Client: This site on V-type ATP synthase subunit F, from Eubacteriales, is a spread of hydrophobic side chains bordered by charged and polar groups. How does a minibinder cover the greasy part while giving those groups suitable partners?

The target is: MRIYLISDSHDTFVGMRLSGIKGVLVNSASEAEEEINSILRDKEVGIIVLTERLSSQLKNLVDDIKLNRDLPLIVEIPNRHGSIKDKDYITGYIKESIGIRI

The starting binder is: SAVDDLRDGLDEIDDNIGDRDAAIDATLNVGRLAERTYPDDPLVLDTIDDPLRIILSVLAQPGGEQFIDAIRFVVESIRRYIRIVEAR

The predicted pose of the binder on its target:
Amino acid sequence: MRIYLISDSHDTFVGMRLSGIKGVLVNSASEAEEEINSILRDKEVGIIVLTERLSSQLKNLVDDIKLNRDLPLIVEIPNRHGSIKDKDYITGYIKESIGIRI
Amino acid sequence: SAVDDLRDGLDEIDDNIGDRDAAIDATLNVGRLAERTYPDDPLVLDTIDDPLRIILSVLAQPGGEQFIDAIRFVVESIRRYIRIVEAR
């Protein structure tokens, strides 16, 4: 089972590659949609990681995958703009993810 | 050292992988240990945080046991990144 990142953020793409998580850097929601549809035909990918902006732009597709498929699992991560982020945002995102399951 | 504590925290995720609640707690603790280890390096913190979010999202799923190998892969990815940071 493979993890695949689709990112509209250069820093996220580079950080994930340094960690060994493969993916693609895209310039548009249309490119991201093409990648997702290719993945849906490829049973090797079990987890798609999307930046929040791309997920929001593709909400109907993402919601359809989440509601109507067992795999792939969709994981959303925040878009980052360098360094200064509200730490409460990160904590809130984690709590929301756990709360969805409960 | 702080880095040793962080590495130990990552080991706790692996050690508790069969207990969802314990693995979640261990993953959140790695986030706190990372902040203590790299308090002045927000790029490093963001780069560690993104894989931690993957682990938490997977642990939150019903039937999360089918993803144990994926979680272990992500933990190892964080270990690899820490080796890169410490070699700077």

Consultant: We can compare mutants, each against the parent sequence, meaning the best design so far. None of these binders has been made or assayed, so structures and outcomes alike are predictions.

Client: What happens with tyrosine in place of the binder's Asp49 and glycine in place of its Asp50?

Consultant: Predicted binding is weaker. Both swaps lie in helix 3. Asp50 rests against target Met16 and Ile77 and forms a salt bridge with target Arg80; glycine loses the bridge and keeps only glancing contacts. Tyr49 gains the target's Tyr89, Ile90 and Tyr93, which apparently does not compensate.

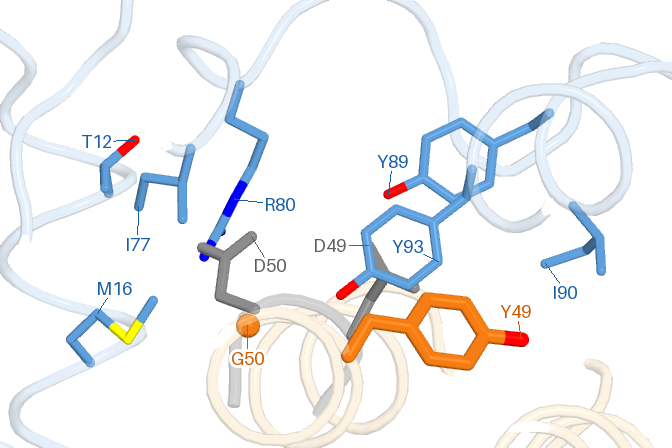
Glycine at 50 and tyrosine at 49 near target Met16, Arg80 and Tyr93, with old side chains gray, new ones orange and target residues blue. Each close-up shows one of several predicted models, with close polar atoms joined by dashes; the text goes by what most predictions agree on, which may be fewer bonds.

Client: And arginine in place of Gln61, with phenylalanine in place of Tyr81?

Consultant: This mutant ranks about the same, so the parent sequence stays. In the binder's loop, Arg61 still touches target Leu73 and adds a hydrogen bond to the backbone of target Asp70. On helix 4, either ring meets target Leu18, suggesting that the hydroxyl matters little.

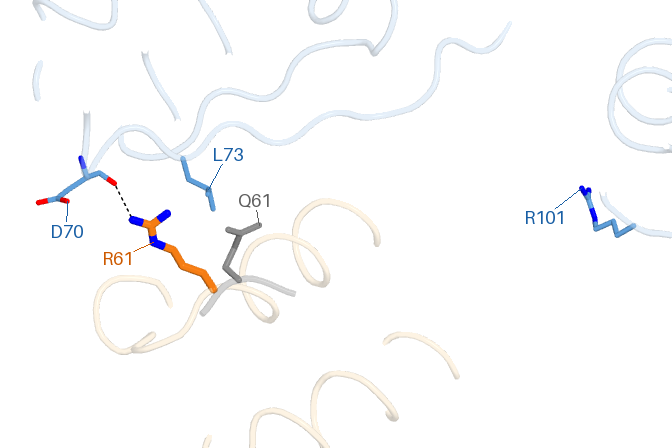
Arginine in place of Gln61, beside target Asp70 and Leu73.

Client: What about glutamate in place of Asp46, tyrosine in place of both Arg53 and Ile54, and methionine in place of Ser77?

Consultant: The calculation strongly disfavors it and settles on no reliable arrangement. In the parent sequence, Asp46 pairs with target Arg80, Arg53 lies along target Ile77, Ile54 meets target Met16 and Val49, and Ser77 hydrogen-bonds to target Ser19. Larger residues may crowd these sites, but no one swap can be blamed.

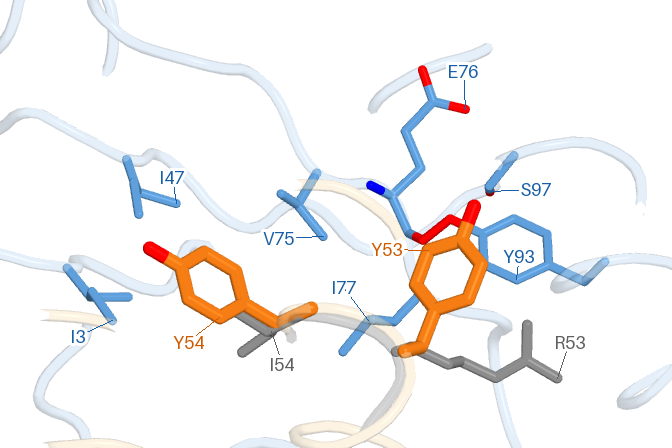
Tyrosines at 53 and 54, laid onto the parent's pose near target Ile47, Val75 and Ile77.

Client: Suppose alanine goes in place of Arg53 and Ser77, arginine in place of Gln61, and tyrosine in place of Phe67?

Consultant: That is a large predicted loss. The mutant cannot be placed with confidence, so its contacts are unknown. Alanine lacks Arg53's reach and Ser77's hydroxyl, while tyrosine brings a polar group to a ring that lay among target Met1, Ile47 and Leu71. Any of these could contribute.

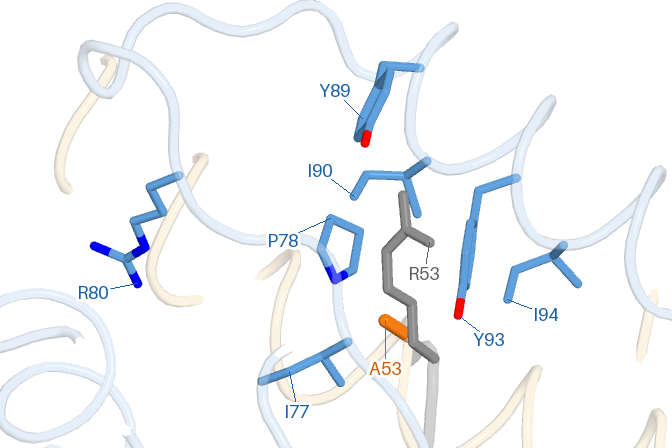
Alanine in place of Arg53, with target Ile77, Pro78 and Ile90.

Client: How about phenylalanine in place of Val30 and Asp49, plus arginine in place of Gln61?

Consultant: Predicted binding is essentially unchanged. Position 30 has no steady target contact either way, and Arg61 stays on target Leu73. Phe49 reaches target Ile90, Tyr93 and Ile94, so added hydrophobic contact need not improve a design's rank.

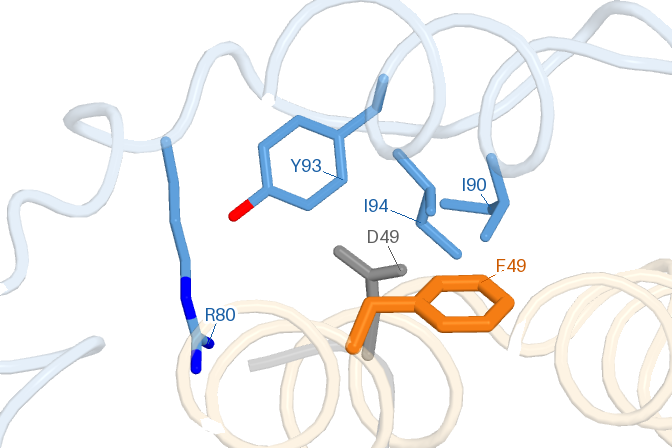
Phenylalanine in place of Asp49, near target Ile90, Tyr93 and Ile94.

Client: Take asparagine in place of Asp46, tyrosine in place of Asp49, alanine in place of Asp50 and arginine in place of Gln61.

Consultant: By the model, this mutant is less likely to bind. Both salt bridges to target Arg80 disappear and the binder shifts, bringing Asn46 and Tyr49 against target Ile84. New hydrogen bonds to the target backbone at Asp70 and Glu76 seem not to make up for the lost charge pairing.

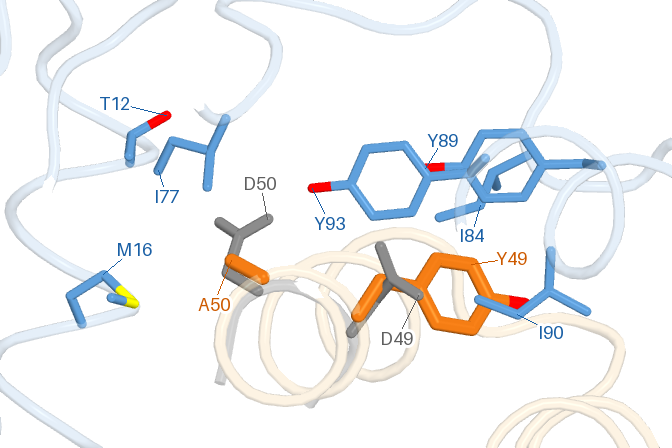
Alanine at 50 and tyrosine at 49, among target Met16, Ile84 and Tyr93.

Client: What of serine in place of Asp49 and alanine in place of Ser77?

Consultant: It ranks worse. Ser49 picks up target Ile90 and Tyr93, but Ala77 loses the hydrogen bond to the backbone of target Ser19 and the contact with target Ile21. The binder's Glu35 also approaches target Asp88. The missing bond and those neighboring negative charges are both plausible costs.

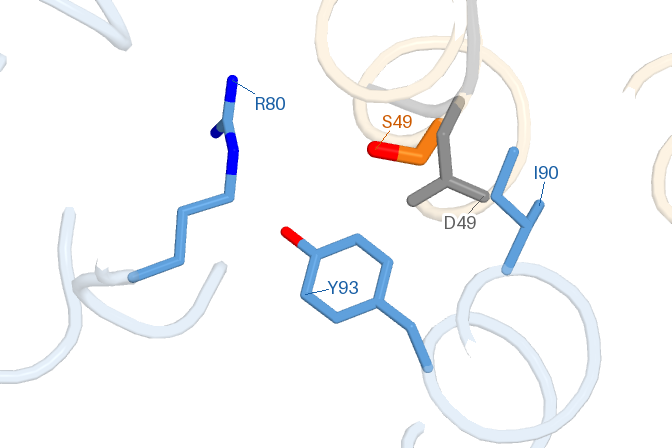
Serine in place of Asp49, with target Arg80, Ile90 and Tyr93.

Client: And alanine in place of Asp50, glutamate in place of Ala60, and threonine in place of Gln61?

Consultant: Predicted binding is much weaker. The binder moves, and Ala50 retains target Met16 but loses Ile77 and Arg80. Glu60 finds no steady partner, while Thr61 remains on target Leu73. The broken salt bridge is a likely contributor, though it is not isolated here.

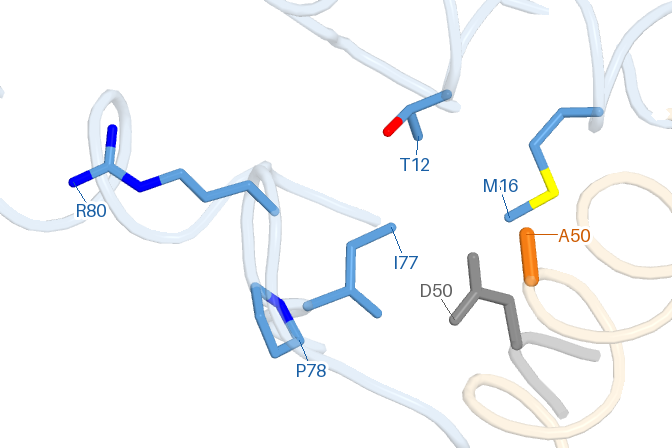
Alanine in place of Asp50, near target Met16, Ile77 and Arg80.

Client: What does alanine in place of Asp49 do, together with threonine in place of Ile54?

Consultant: The calculation disfavors the pair. Ala49 touches target Ile90 and Tyr93, but Thr54 only grazes the patch around target Met16 and Val49. A smaller, polar residue probably suits that greasy surface poorly. The binder also shifts, again putting its Glu35 near target Asp88.

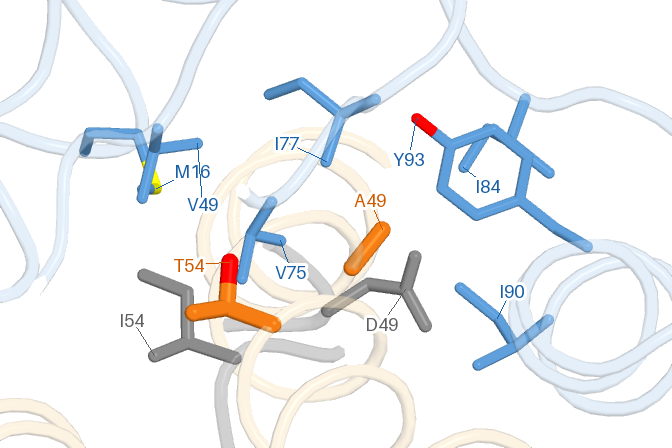
Threonine at 54 and alanine at 49, with target Met16, Val49 and Ile90.

Client: Consider leucine in place of Ile24, histidine in place of Asp50, tryptophan in place of Ala60 and phenylalanine in place of Gln66.

Consultant: This ranks far worse, with no dependable structure for the complex. Histidine removes a negative charge facing target Arg80. The other positions only brush the target in the parent sequence, and whether the large rings interfere is unclear.

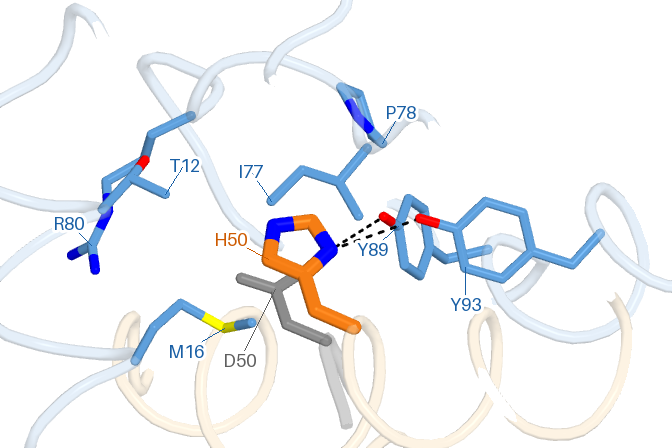
Histidine in place of Asp50, with target Met16, Ile77 and Arg80.

Client: What about valine in place of Pro42, alanine in place of Leu56 and Val58, and serine in place of Gln61?

Consultant: That is a predicted gain, and this mutant becomes the parent sequence. Val42 has no steady target contact, Ala56 loses target Ile94, Ala58 only skims target Leu73, and Ser61 still meets it. Those contacts do not explain the gain. The helix may seat better, since the binder's Pro51 now reaches target Met16 and its Ile54 reaches target Ile3 and Ile47.

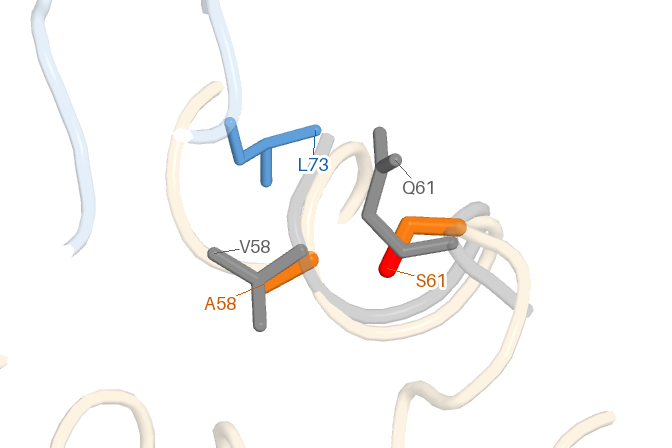
Serine at 61 and alanine at 58 beside target Leu73, with the old binder laid onto the new pose.

Client: And tyrosine in place of Ser77, with leucine in place of Arg88?

Consultant: The model makes this one far less likely to bind. Position 88 has no steady contact before or after. Tyr77 touches target Ser19 without serine's hydrogen bond, and the binder's Thr47 and Pro51 lose contacts with target Gly15, Met16 and Ser19. The ring may be too bulky for this close approach.

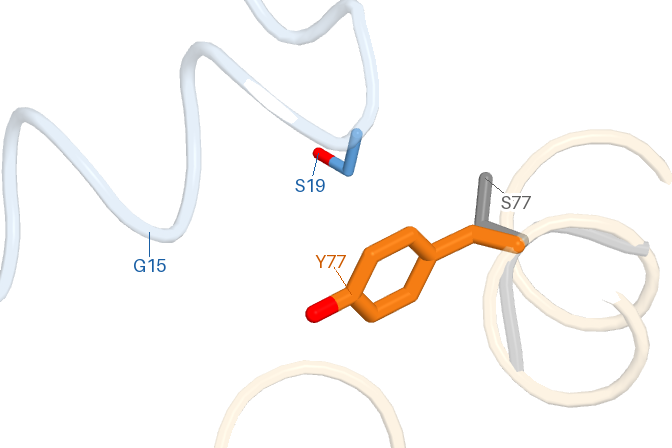
Tyrosine in place of Ser77 near target Gly15 and Ser19, with the old binder overlaid on the new pose.

Client: Suppose we have leucine in place of Asp41 and Asp49, asparagine in place of Asp46, and threonine in place of Ser57?

Consultant: The predicted loss is large, and no trustworthy placement emerges. In this parent sequence, Asp46 and Asp49 both form salt bridges with target Arg80, so neutralizing them is a plausible cause. Threonine also adds a branch where Ser57 meets target Val75.

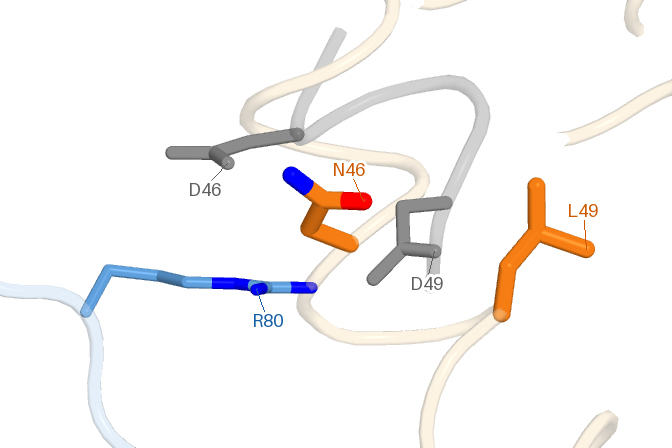
Asparagine at 46 and leucine at 49 near target Arg80, laid onto the parent's pose.

Client: How about glutamate in place of Leu43, isoleucine in place of Asp50, serine in place of Arg53 and asparagine in place of Gln66?

Consultant: It ranks much worse. Ile50 touches a broad patch, including target Thr12, Met16 and Arg80, but cannot form a salt bridge. Glu43 loses target Ile90, Ser53 trades target Ile77 and Pro78 for Tyr93 and Ser97, and Asn66 has no steady partner. Greasy contact at 50 appears a poor substitute for charge, though the other swaps may share the blame.

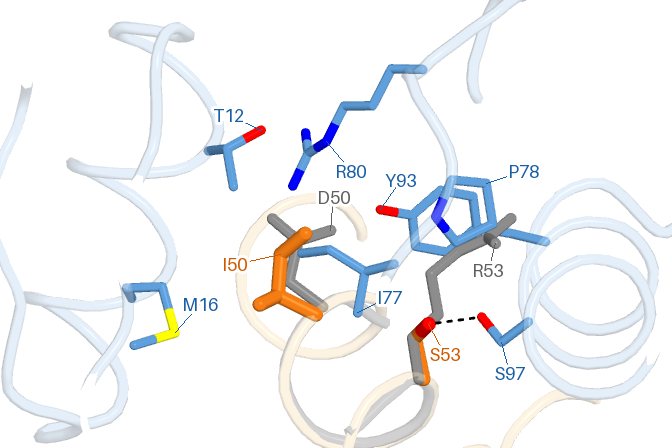
Serine at 53 and isoleucine at 50 near target Met16, Arg80 and Ser97, with the old binder laid onto the new pose.

Client: What of glutamine in place of Ser61 and valine in place of Phe67?

Consultant: Predicted binding is stronger, and both swaps carry forward. Gln61 keeps target Leu73 and hydrogen-bonds to the backbone of target Ile74, perhaps thanks to its longer reach. Val67 keeps target Ile47 and Leu73 and exchanges Met1 and Leu71 for Gly46. Neither swap can be credited alone.

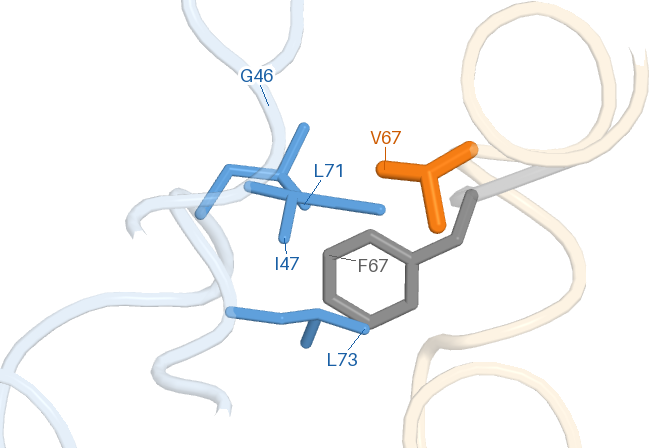
Valine in place of Phe67 near target Gly46, Ile47 and Leu73, with the old binder overlaid on the new pose.

Client: And leucine in place of Pro51 and Ala56, with phenylalanine in place of Val67?

Consultant: The calculation favors this mutant, making it the parent sequence. Leu51 adds target Ser19 to Met16 and Ile21, and replacing proline may steady helix 3. Leu56 nestles against target Ile94, Ile98 and Ile100, where alanine hardly reached, and Phe67 regains target Met1 and Leu71. Together they plausibly cover the hydrophobic surface better. The binder's Asp49 also gains a salt bridge to target Arg80.

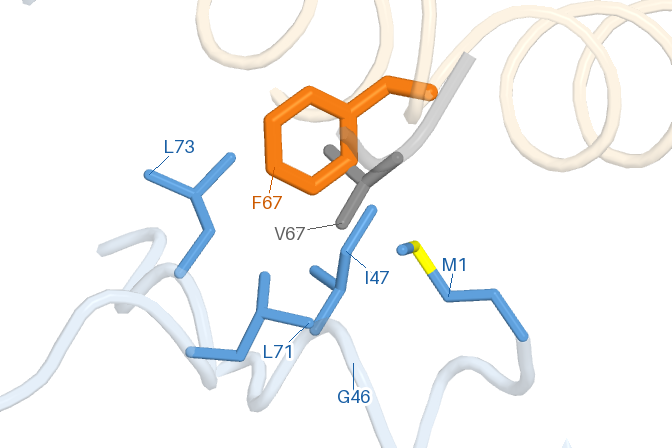
Phenylalanine in place of Val67, among target Met1, Ile47, Leu71 and Leu73.

Client: Take methionine in place of Thr47, and tyrosine in place of Arg53 and Phe73.

Consultant: The ranking hardly moves, and the parent sequence stays. Met47 spreads over target Thr12, Gly15 and Met16, and Tyr73 leaves target Ile21 to hydrogen-bond with the backbone of Gly20. Tyr53 exchanges arginine's wide contacts, and its closeness to the like-charged target Arg80, for target Val75. Gains and losses may cancel.

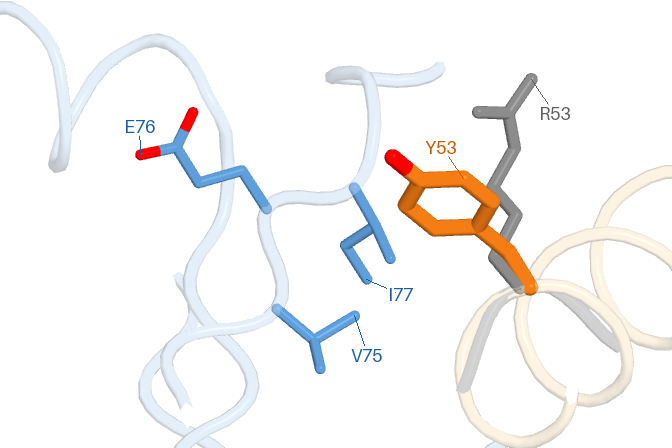
Tyrosine in place of Arg53 near target Val75 and Ile77, with the old binder laid onto the new pose.

Client: What about aspartate in place of Leu28 and Leu45, tryptophan in place of Val42, and isoleucine in place of Ala58?

Consultant: Predicted binding is far weaker. Leu28 lies against target Thr91, Lys95 and Ile102, and Leu45 against target Ile84 and Ile90. Neither aspartate keeps those contacts, probably because a short, charged group suits such largely nonpolar surfaces badly. Ile58 reaches target Ile47 and Trp42 finds no steady partner, while the binder shifts and its Asp49 loses the salt bridge.

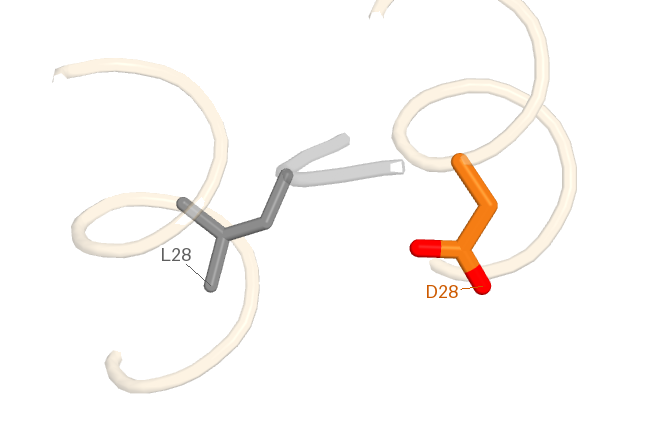
Aspartate in place of Leu28, with the old binder laid onto the new pose and no target residue near enough to draw.

Client: Which design ranks best overall?

Consultant: The current parent sequence, which ranks far better than the start and has a confidently predicted interface. Its net swaps are valine in place of Pro42, leucine in place of Pro51 and alanine in place of Val58.

Its sequence is: SAVDDLRDGLDEIDDNIGDRDAAIDATLNVGRLAERTYPDDVLVLDTIDDLLRIILSALAQPGGEQFIDAIRFVVESIRRYIRIVEAR

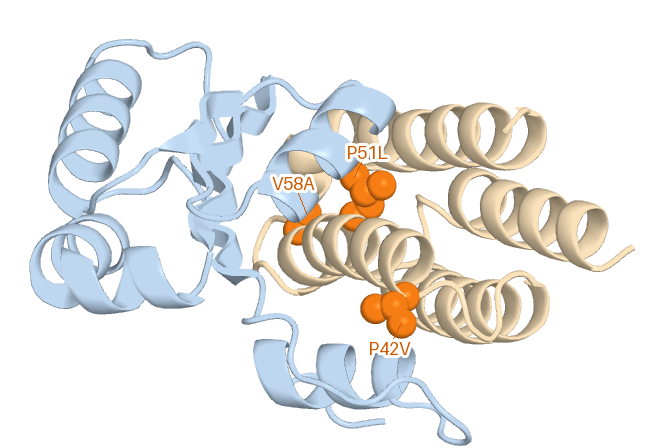
The final complex, with the target pale blue, the binder pale orange and side chains that differ from the start as orange spheres.

Client: So what does this target want from a binder?

Consultant: The predictions favor aspartates at binder positions 46 and 50, facing target Arg80, with position 49 more tolerant. They favor hydrophobic coverage alongside: Leu51 by target Met16 and Ile21, Ile54 and Phe67 over the target's strands, Leu56 by target Ile94 and Ile98, and leucines at 28 and 45. At the polar margins, they favor a small hydrogen-bond donor, Ser77, against the backbone of target Ser19, and accept glutamine or arginine at 61.

Since the swaps come in groups, these preferences are inferences. The calculation generally disfavors mutants that remove those acids, put polar residues on the hydrophobic patches, or replace Ser77 with something bulky or unable to make its hydrogen bond.